Mutating a Nanobody Against a Thioredoxin Family Protein

The target is a thioredoxin family protein, whose relatives typically carry out redox chemistry through a pair of cysteines beside a tryptophan. The binder is a nanobody, a single-domain antibody that reaches its target mainly through three loops, CDR1, CDR2 and CDR3. All the structures and binding effects described here are computed, not measured. Residues are numbered sequentially along each chain.

Target sequence: MNVGIVFFGASWCRPCKAAWPLTQRMAEEFGVALDYVDVEYGDNRANDVTAIPTVRAYDEHGDMVAEIRGNVSQGQLDAFFGELS

Starting nanobody sequence: QVQLQESGGGLVQPGGSLRLSCAASGSISDDYPRGWYRQAPGKQREPVAISEDDGDIEYAEPVKGRFTISRDNAQNKVYLQMNSLKPEDTAVYYCWLFIIDGYELSWGQGTQVTVSS

Modelled complex:
Amino acid sequence: MNVGIVFFGASWCRPCKAAWPLTQRMAEEFGVALDYVDVEYGDNRANDVTAIPTVRAYDEHGDMVAEIRGNVSQGQLDAFFGELS
Amino acid sequence: QVQLQESGGGLVQPGGSLRLSCAASGSISDDYPRGWYRQAPGKQREPVAISEDDGDIEYAEPVKGRFTISRDNAQNKVYLQMNSLKPEDTAVYYCWLFIIDGYELSWGQGTQVTVSS
């Protein structure tokens, strides 16, 4: 499992506040790197993000291999991380 | 789908003032967070002002005391009053809105502000 996970959110986003700790726990359990990207700042990966929270997995080549858009629930995270195995 | 349109940008001398407006299409909740960000040439975007869903207002440090965000909820408008403008305020200014119950983040097309003598 050679992927990096990016969580796209913002400080004023209540759904992001609920989803972030769930995502952190899953990334820790699977032993994968996790970045938080605030969509208000200039990270180019956020340029096409129109729903928050958004969770993306990128492989070693920088290609997106999985995504959750908007409703980041435990069930969605289970499926998302299951695809990475 | 909510659409946003900014207006009020232009060329102004240092020390001048401008008032930006943002009109939102459709019916939007007062609870939706909204605000302004800006992007200067060759730089990454940065937040300017935030009007949160609980009524709290936050400003980026470079603009505190000079810029004021406000709303007209009856007209679906957001404003940014910009006073004591400096050359470093030169940027394209974007209005944004977060449709919290649809997880949707919307931006406008931006309005150019140029502060130059």

In the modelled complex, the nanobody sits over the target's W12, an exposed tryptophan. Its P33 from CDR1, I50 and E52 from CDR2, and W96, F98 and L105 from CDR3 all touch that ring. Further along CDR3, F98 also reaches the target's C13, P15 and I52, I100 rests on R14 and P15, and Y103 lies against P15, G70 and N71. The backbones of Y103 and L105 hydrogen-bond to the backbones of the target's I52 and T50. In CDR2, D53 forms a salt bridge with the target's R14. On the framework side, Q44, R45 and P47 lie along the target's loop from V39 to G42, and W96 hydrogen-bonds to E40 there.

Each mutant below is built from the best design so far, called the parent, and compared with it. A mutant predicted to bind better becomes the next parent; otherwise the parent stays.

Mutant 1. Engineered into the parent, the Y103H mutation is predicted to loosen binding to the target. Position 103 is in CDR3, where tyrosine lies against the target's P15, G70 and N71. Histidine is modelled with the same contacts, including the backbone hydrogen bond to I52, so the contact pattern doesn't explain the loss. One possible reason is that histidine's smaller, more polar ring suits this surface less well. The parent is unchanged.

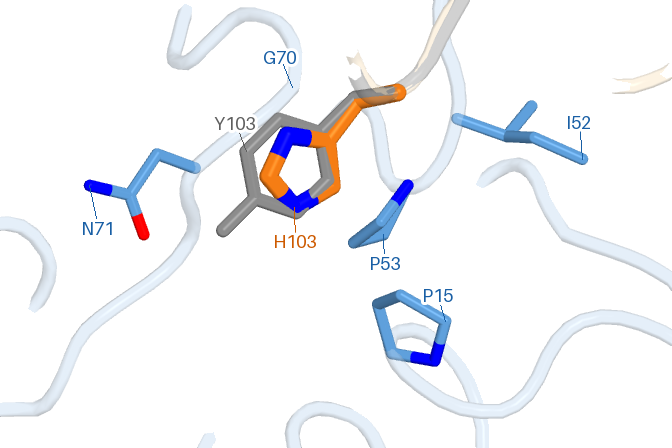
Close-up of Y103H, old side chain gray and new one orange, with the target's P15, I52, P53, G70 and N71 in blue. These views use one predicted model apiece and draw its polar contacts as dashes; some don't hold up in repeat predictions, and the text doesn't count them.

Mutant 2. When you put P33L/I50L into the binder, predicted affinity for the target falls sharply. P33 in CDR1 and I50 in CDR2 both touch the target's W12, and both leucines still do. The damage shows around them: E52 loses W12, W96 loses its hydrogen bond to E40, and F98 loses P15. Perhaps the reshaped side chains disturb their neighbours, but the pair can't say which mutation matters more. The parent stays.

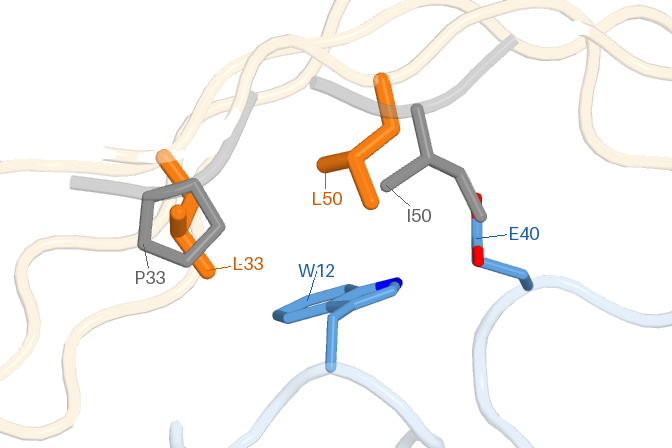
Close-up of P33L and I50L, with the target's W12 and E40.

Mutant 3. For this binder, D53S/F98I is predicted to hinder binding strongly. D53 in CDR2 holds a salt bridge with the target's R14, while F98 in CDR3 covers W12, C13, P15 and I52. The model doesn't settle on a reliable placement for the mutant, so its new contacts can't be read. Serine has no charge to offer R14, and isoleucine has no aromatic ring; either change could plausibly hurt, and the two aren't separated here. The parent is kept.

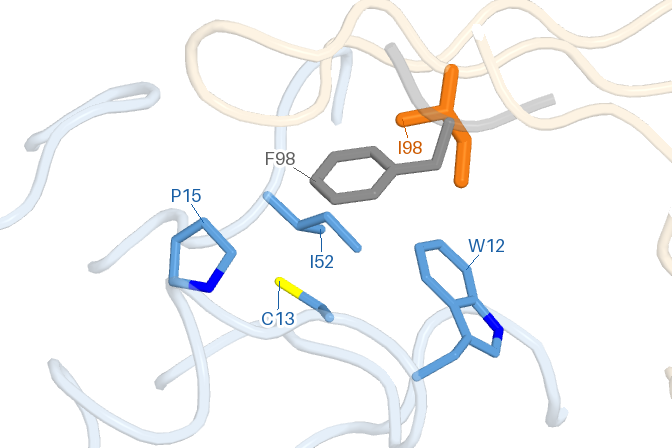
Close-up of F98I, with the target's W12, C13, P15 and I52.

Mutant 4. Under the I100Y variant, interaction with the target is predicted to be disfavoured. I100 is in CDR3, resting on the target's R14 and P15. Tyrosine keeps both contacts in the model, so nothing in the contact pattern accounts for the weaker result. Keeping the same neighbours is evidently no guarantee of an equally good predicted fit. The parent remains in place.

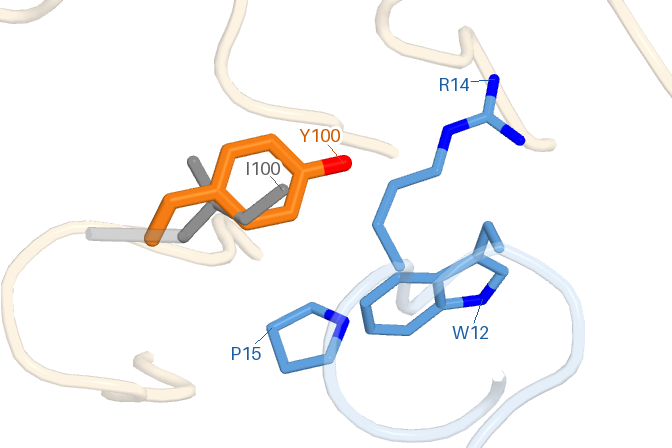
Close-up of I100Y, with the target's W12, R14 and P15.

Mutant 5. Per the model, F98L/Y103K probably lowers affinity for the target by a wide margin. Both positions are in CDR3: F98 covers W12, C13, P15 and I52, and Y103 lies on P15, G70 and N71. The mutant's placement is too uncertain to read contacts from. Two aromatic rings are lost at once, and lysine adds a positive charge not far from the target's R14, which may be unwelcome. The parent carries on.

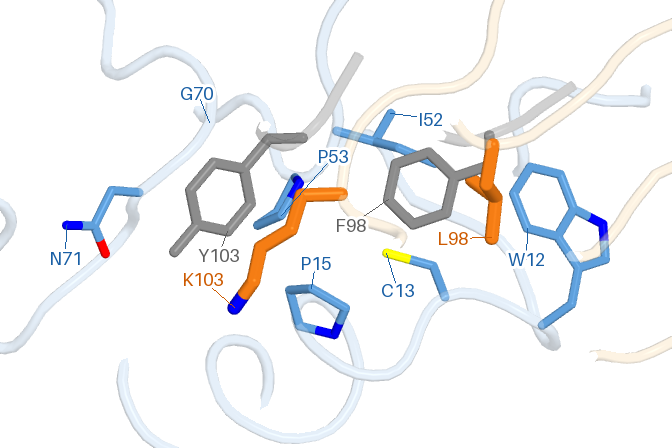
Close-up of F98L and Y103K, laid onto the earlier design's pose, with the target's W12, C13, P15, I52, P53, G70 and N71.

Mutant 6. Engineered into the parent, the E52F mutation is predicted to loosen binding to the target severely. E52 is in CDR2, where its side chain lies against W12. With phenylalanine there, the model no longer gives a dependable arrangement of the two proteins. The mutation swaps a negative charge for a bulky, greasy ring, and either the lost charge or the added bulk may be at fault. The parent stays.

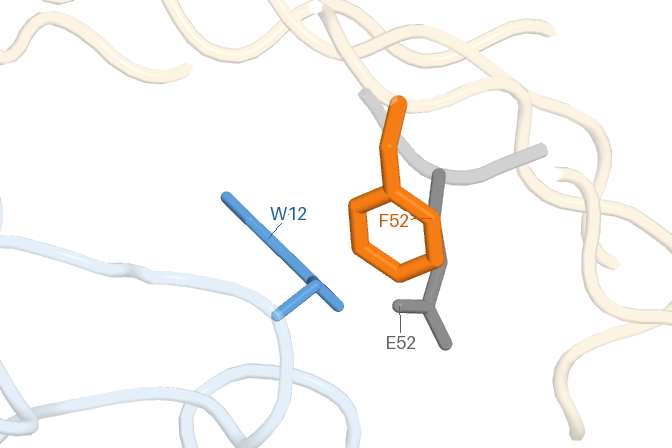
Close-up of E52F, with the target's W12.

Mutant 7. When you put I50V/F98Y into the binder, predicted affinity for the target rises. In CDR2, valine keeps the contact with W12 that isoleucine made. In CDR3, tyrosine still covers W12, C13 and I52 and adds a side-chain hydrogen bond to the backbone of I52, though it gives up P15. W96 also loses its hydrogen bond to E40. The new bond at 98 is a plausible source of the gain, but the mutations arrive together, so the credit is shared. This mutant becomes the parent.

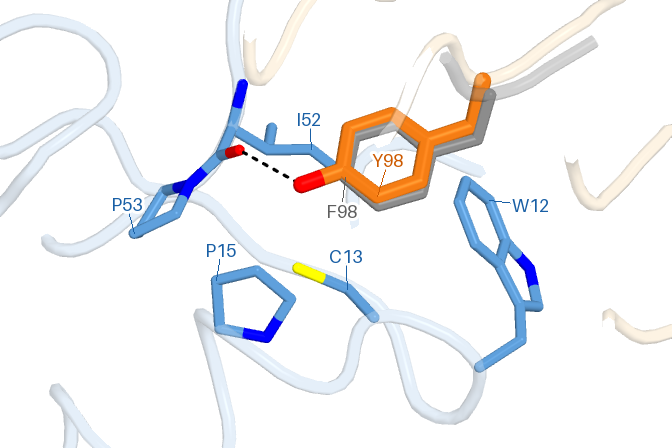
Close-up of F98Y, with the target's W12, C13, P15, I52 and P53.

Mutant 8. For this binder, Y103W/E104Q is predicted to be binding-neutral. At 103 in CDR3, tryptophan makes the same contacts as tyrosine, with P15, G70, N71 and the backbone of I52. Next door, E104 only grazes the target's T50 and A51, and glutamine grazes T50 alone. A large aromatic ring seems able to stand in for another at 103, and the light touch at 104 suggests little depends on it. The parent is unchanged.

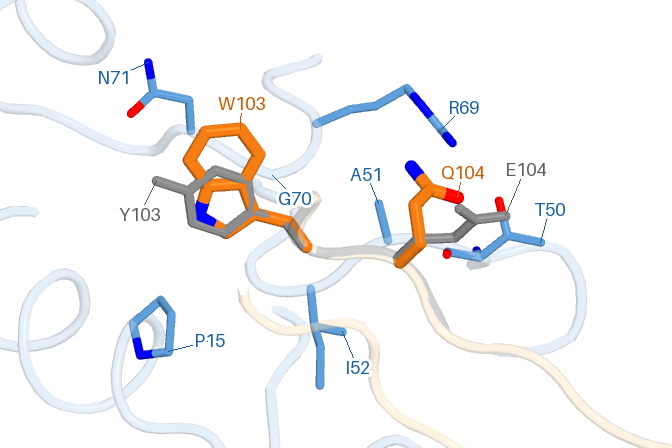
Close-up of Y103W and E104Q, with the target's P15, T50, A51, I52, R69, G70 and N71.

Mutant 9. Under the P33A/L105E variant, interaction with the target is predicted to be strongly disfavoured. P33 in CDR1 touches W12. L105, late in CDR3, lies on V39, and its backbone pairs with that of T50. The mutant has no trustworthy modelled placement. Glutamate puts a charge where an oily side chain met the target, a likely problem, while alanine offers less surface to W12; the pair leaves their shares unresolved. The parent holds.

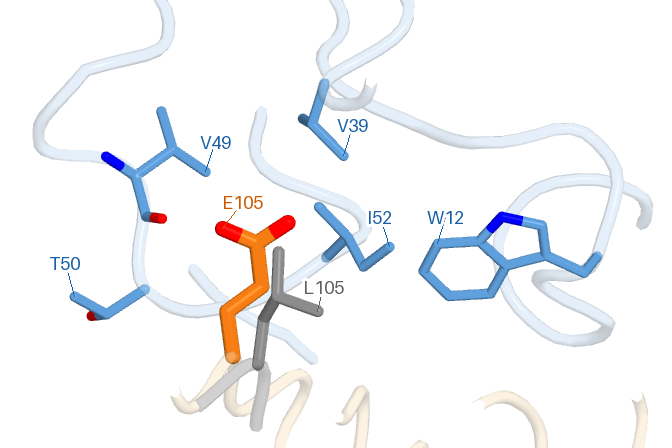
Close-up of L105E, laid onto the earlier design's pose, with the target's W12, V39, V49, T50 and I52.

Mutant 10. Per the model, V50S/Y103T probably lowers affinity for the target a great deal. V50 in CDR2 rests on W12, and Y103 in CDR3 lies on P15, G70 and N71. Again, the modelled placement is too unsure to trace what replaces those contacts. Both mutations put a small, polar side chain where a more hydrophobic one had been, which may leave the target's surface poorly covered. The parent stays.

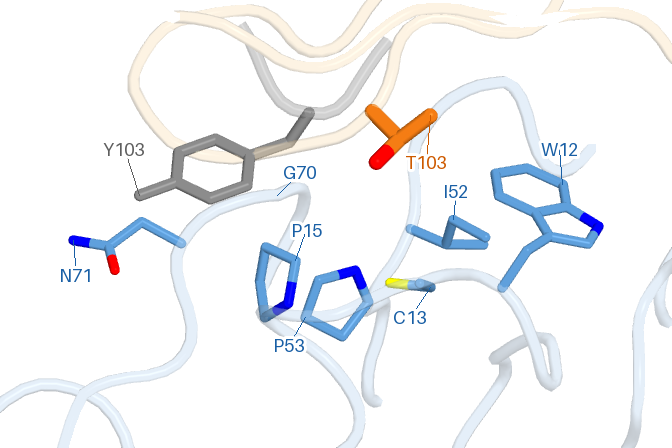
Close-up of Y103T, with the target's W12, C13, P15, I52, P53, G70 and N71.

Mutant 11. Engineered into the parent, the V50I/D54Y mutations are predicted to preserve binding to the target. Isoleucine returns to position 50 in CDR2 and touches W12 just as valine does. D54, also in CDR2, only brushes the target's R14, and so does tyrosine. Some framework contacts disappear, namely a backbone bond from R45 to G42 and the touch of W107 on T50, without a clear predicted cost. Valine and isoleucine are similar in character, which fits the even result. The parent is retained.

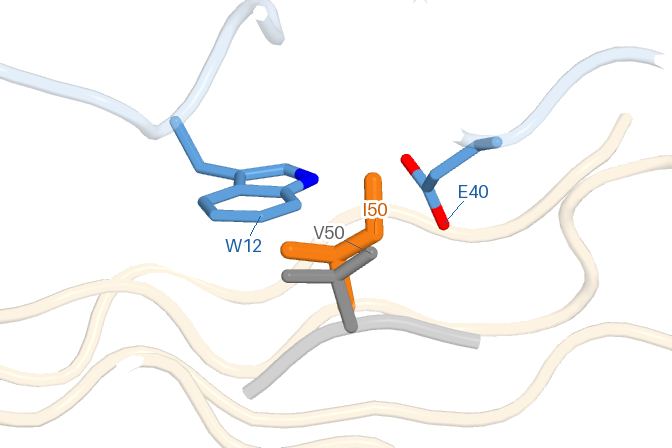
Close-up of V50I, with the target's W12 and E40.

Mutant 12. When you put Y98F/Y103S into the binder, predicted affinity for the target falls steeply. At 98 in CDR3, phenylalanine keeps the ring but has no hydroxyl with which to bond to the backbone of I52. At 103, serine removes the ring that lay on P15, G70 and N71. The model gives no clear placement, so actual contacts are unknown. The missing ring at 103 may weigh heavily, though the pair doesn't prove it. The parent goes forward again.

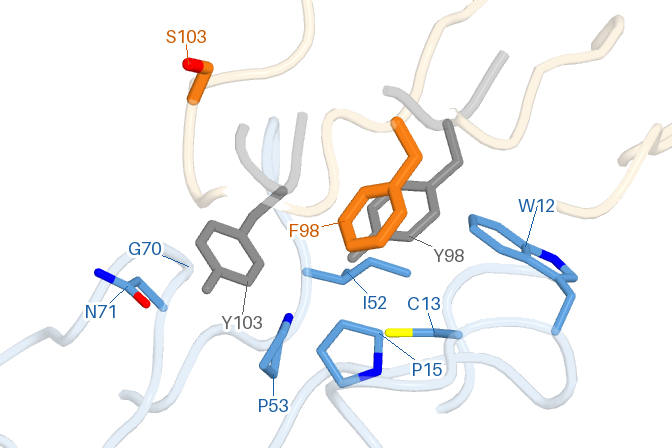
Close-up of Y98F and Y103S, with the target's W12, C13, P15, I52, P53, G70 and N71.

Mutant 13. For this binder, E52D/I100Q is predicted to help binding. In CDR2, the shorter aspartate keeps the negative charge but now only grazes W12. In CDR3, glutamine stays on P15 and adds a side-chain hydrogen bond to the backbone of R14. Nearby, D54 gains a salt bridge with R14's side chain. The new polar contacts around R14 plausibly outweigh the weaker touch on W12, but neither mutation can claim the gain alone. This mutant is the new parent.

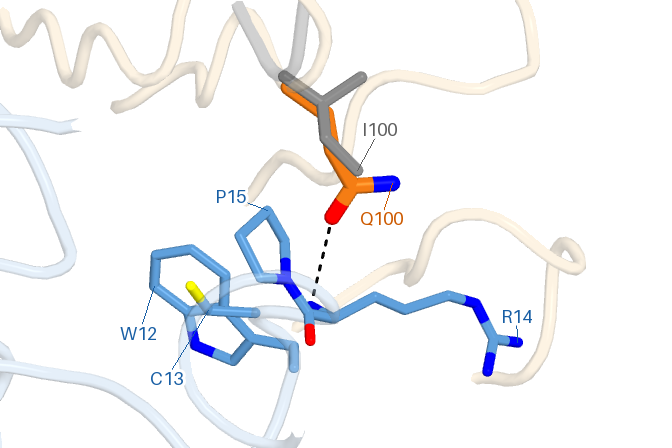
Close-up of I100Q, with the target's W12, C13, R14 and P15.

Mutant 14. Under the Y103F variant, interaction with the target is predicted to be essentially unaffected. In CDR3, phenylalanine lies on P15, G70 and N71 as tyrosine did, and the backbone bond to I52 remains. L105 picks up contacts with W12 and I52, with no clear predicted benefit. Because this mutation is tested alone, it suggests that the hydroxyl at 103 is dispensable while the ring does the work. The parent stays.

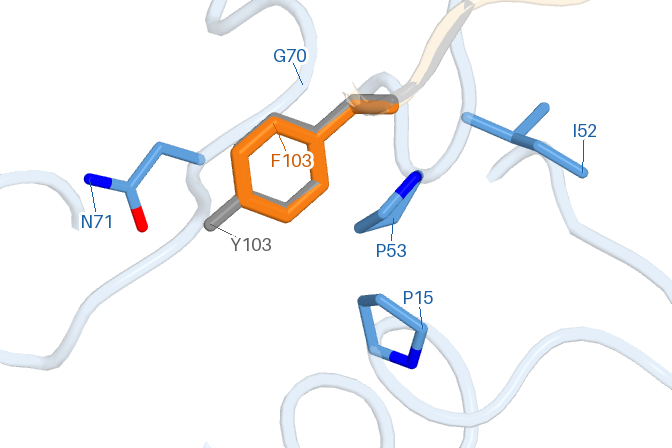
Close-up of Y103F, with the target's P15, I52, P53, G70 and N71.

Mutant 15. Per the model, W96M probably boosts affinity for the target. At 96 in CDR3, methionine still touches W12. The framework shifts its contacts: Y37 now lies on E40 and hydrogen-bonds to it, while the side chain of Q44 moves its bond from the backbone of G42 to that of Y41. R45 gives up one bond, to the backbone of Y41. Perhaps the slimmer methionine leaves room for Y37 to approach E40. This single mutation earns its place, and the mutant becomes the parent.

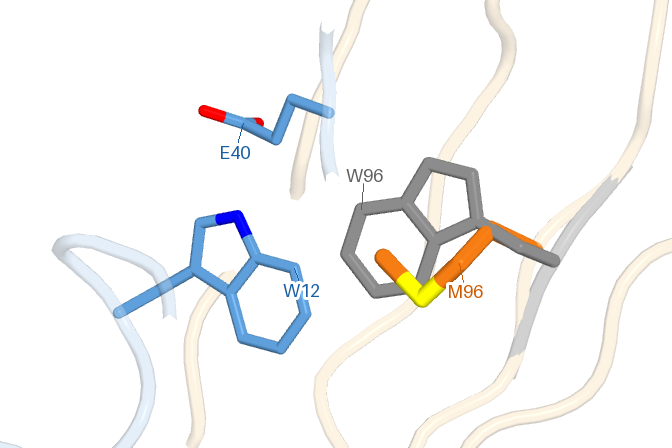
Close-up of W96M, with the target's W12 and E40.

Mutant 16. Engineered into the parent, the Y98V/L105Y mutations are predicted to loosen binding to the target drastically. In CDR3, valine keeps W12 but loses C13, I52 and the hydrogen bond to I52's backbone. Tyrosine at 105 actually gains contacts, with T50, A51 and the backbone of V49, and E104 forms a salt bridge with the target's R69. Meanwhile Q100 lets go of R14 and P15, and Y103 leaves G70. The new contacts evidently don't compensate, perhaps because valine lacks tyrosine's ring and hydroxyl. The parent is unchanged.

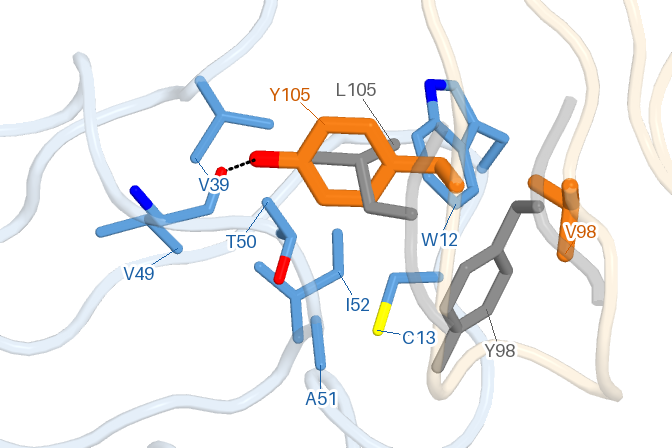
Close-up of Y98V and L105Y, with the target's W12, C13, V39, V49, T50, A51 and I52.

Mutant 17. When you put D53E into the binder, predicted affinity for the target holds. At 53 in CDR2, glutamate keeps the salt bridge with R14 and lies more closely along it, while Q100 loses its bond to R14's backbone. Both residues carry the same negative charge, which probably matters more here than the extra length. The parent stays.

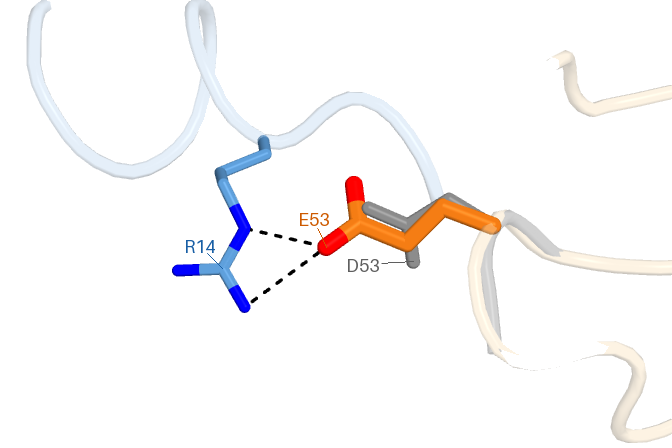
Close-up of D53E, with the target's R14.

The best design overall is therefore the mutant 15 parent, which carries I50V, E52D, W96M, F98Y and I100Q relative to the start. It is predicted to bind far better than the starting nanobody.

Final nanobody sequence: QVQLQESGGGLVQPGGSLRLSCAASGSISDDYPRGWYRQAPGKQREPVAVSDDDGDIEYAEPVKGRFTISRDNAQNKVYLQMNSLKPEDTAVYYCMLYIQDGYELSWGQGTQVTVSS

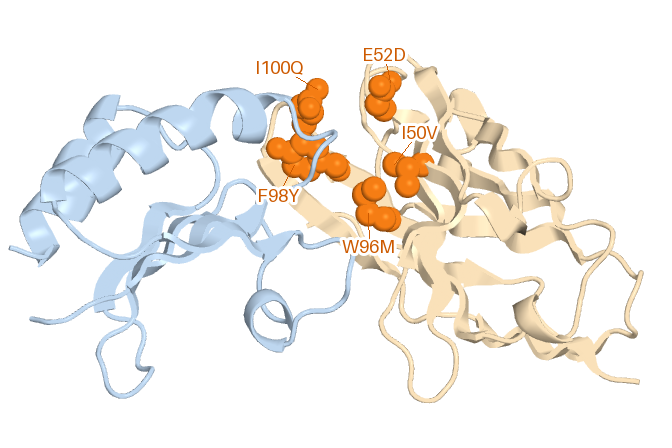
The whole final complex, target pale blue and binder pale orange, with the side chains that differ from the start as orange spheres.

What does this target want from a binder? The predictions favor a compact, mostly hydrophobic cover over the target's W12. At binder position 50, valine and isoleucine both serve; leucine and serine appear only in mutants that fare badly, each beside a second mutation. P33 is best left alone, since leucine and alanine there also come with large predicted losses, though never tested singly. At 96, methionine is favored over tryptophan, so a bigger ring isn't always better.

CDR3 carries much of the rest. Position 98 seems to want tyrosine, whose ring covers W12, C13 and I52 while its hydroxyl reaches I52's backbone; every other replacement tried there arrives in a poor pair. Position 103 wants a large aromatic side chain: phenylalanine matches tyrosine, tryptophan does so alongside E104Q, histidine is worse, and lysine, threonine and serine appear only in strongly disfavored pairs. Leucine at 105 is the safe choice, as glutamate and tyrosine both come with heavy predicted losses in combination.

Around the target's R14, the predictions favor negative charge and hydrogen bonding. Keep an acid at 53, where aspartate and glutamate do equally well. Keep one at 52 too, where phenylalanine alone is strongly disfavored and aspartate belongs to a winning pair. Glutamine at 100 comes from that same pair, whereas tyrosine there is worse. Above all, avoid trading the aromatic rings of CDR3 at 98 and 103 for small or charged side chains, and don't assume that a mutant which keeps its contacts, or even gains some, will be predicted to bind better.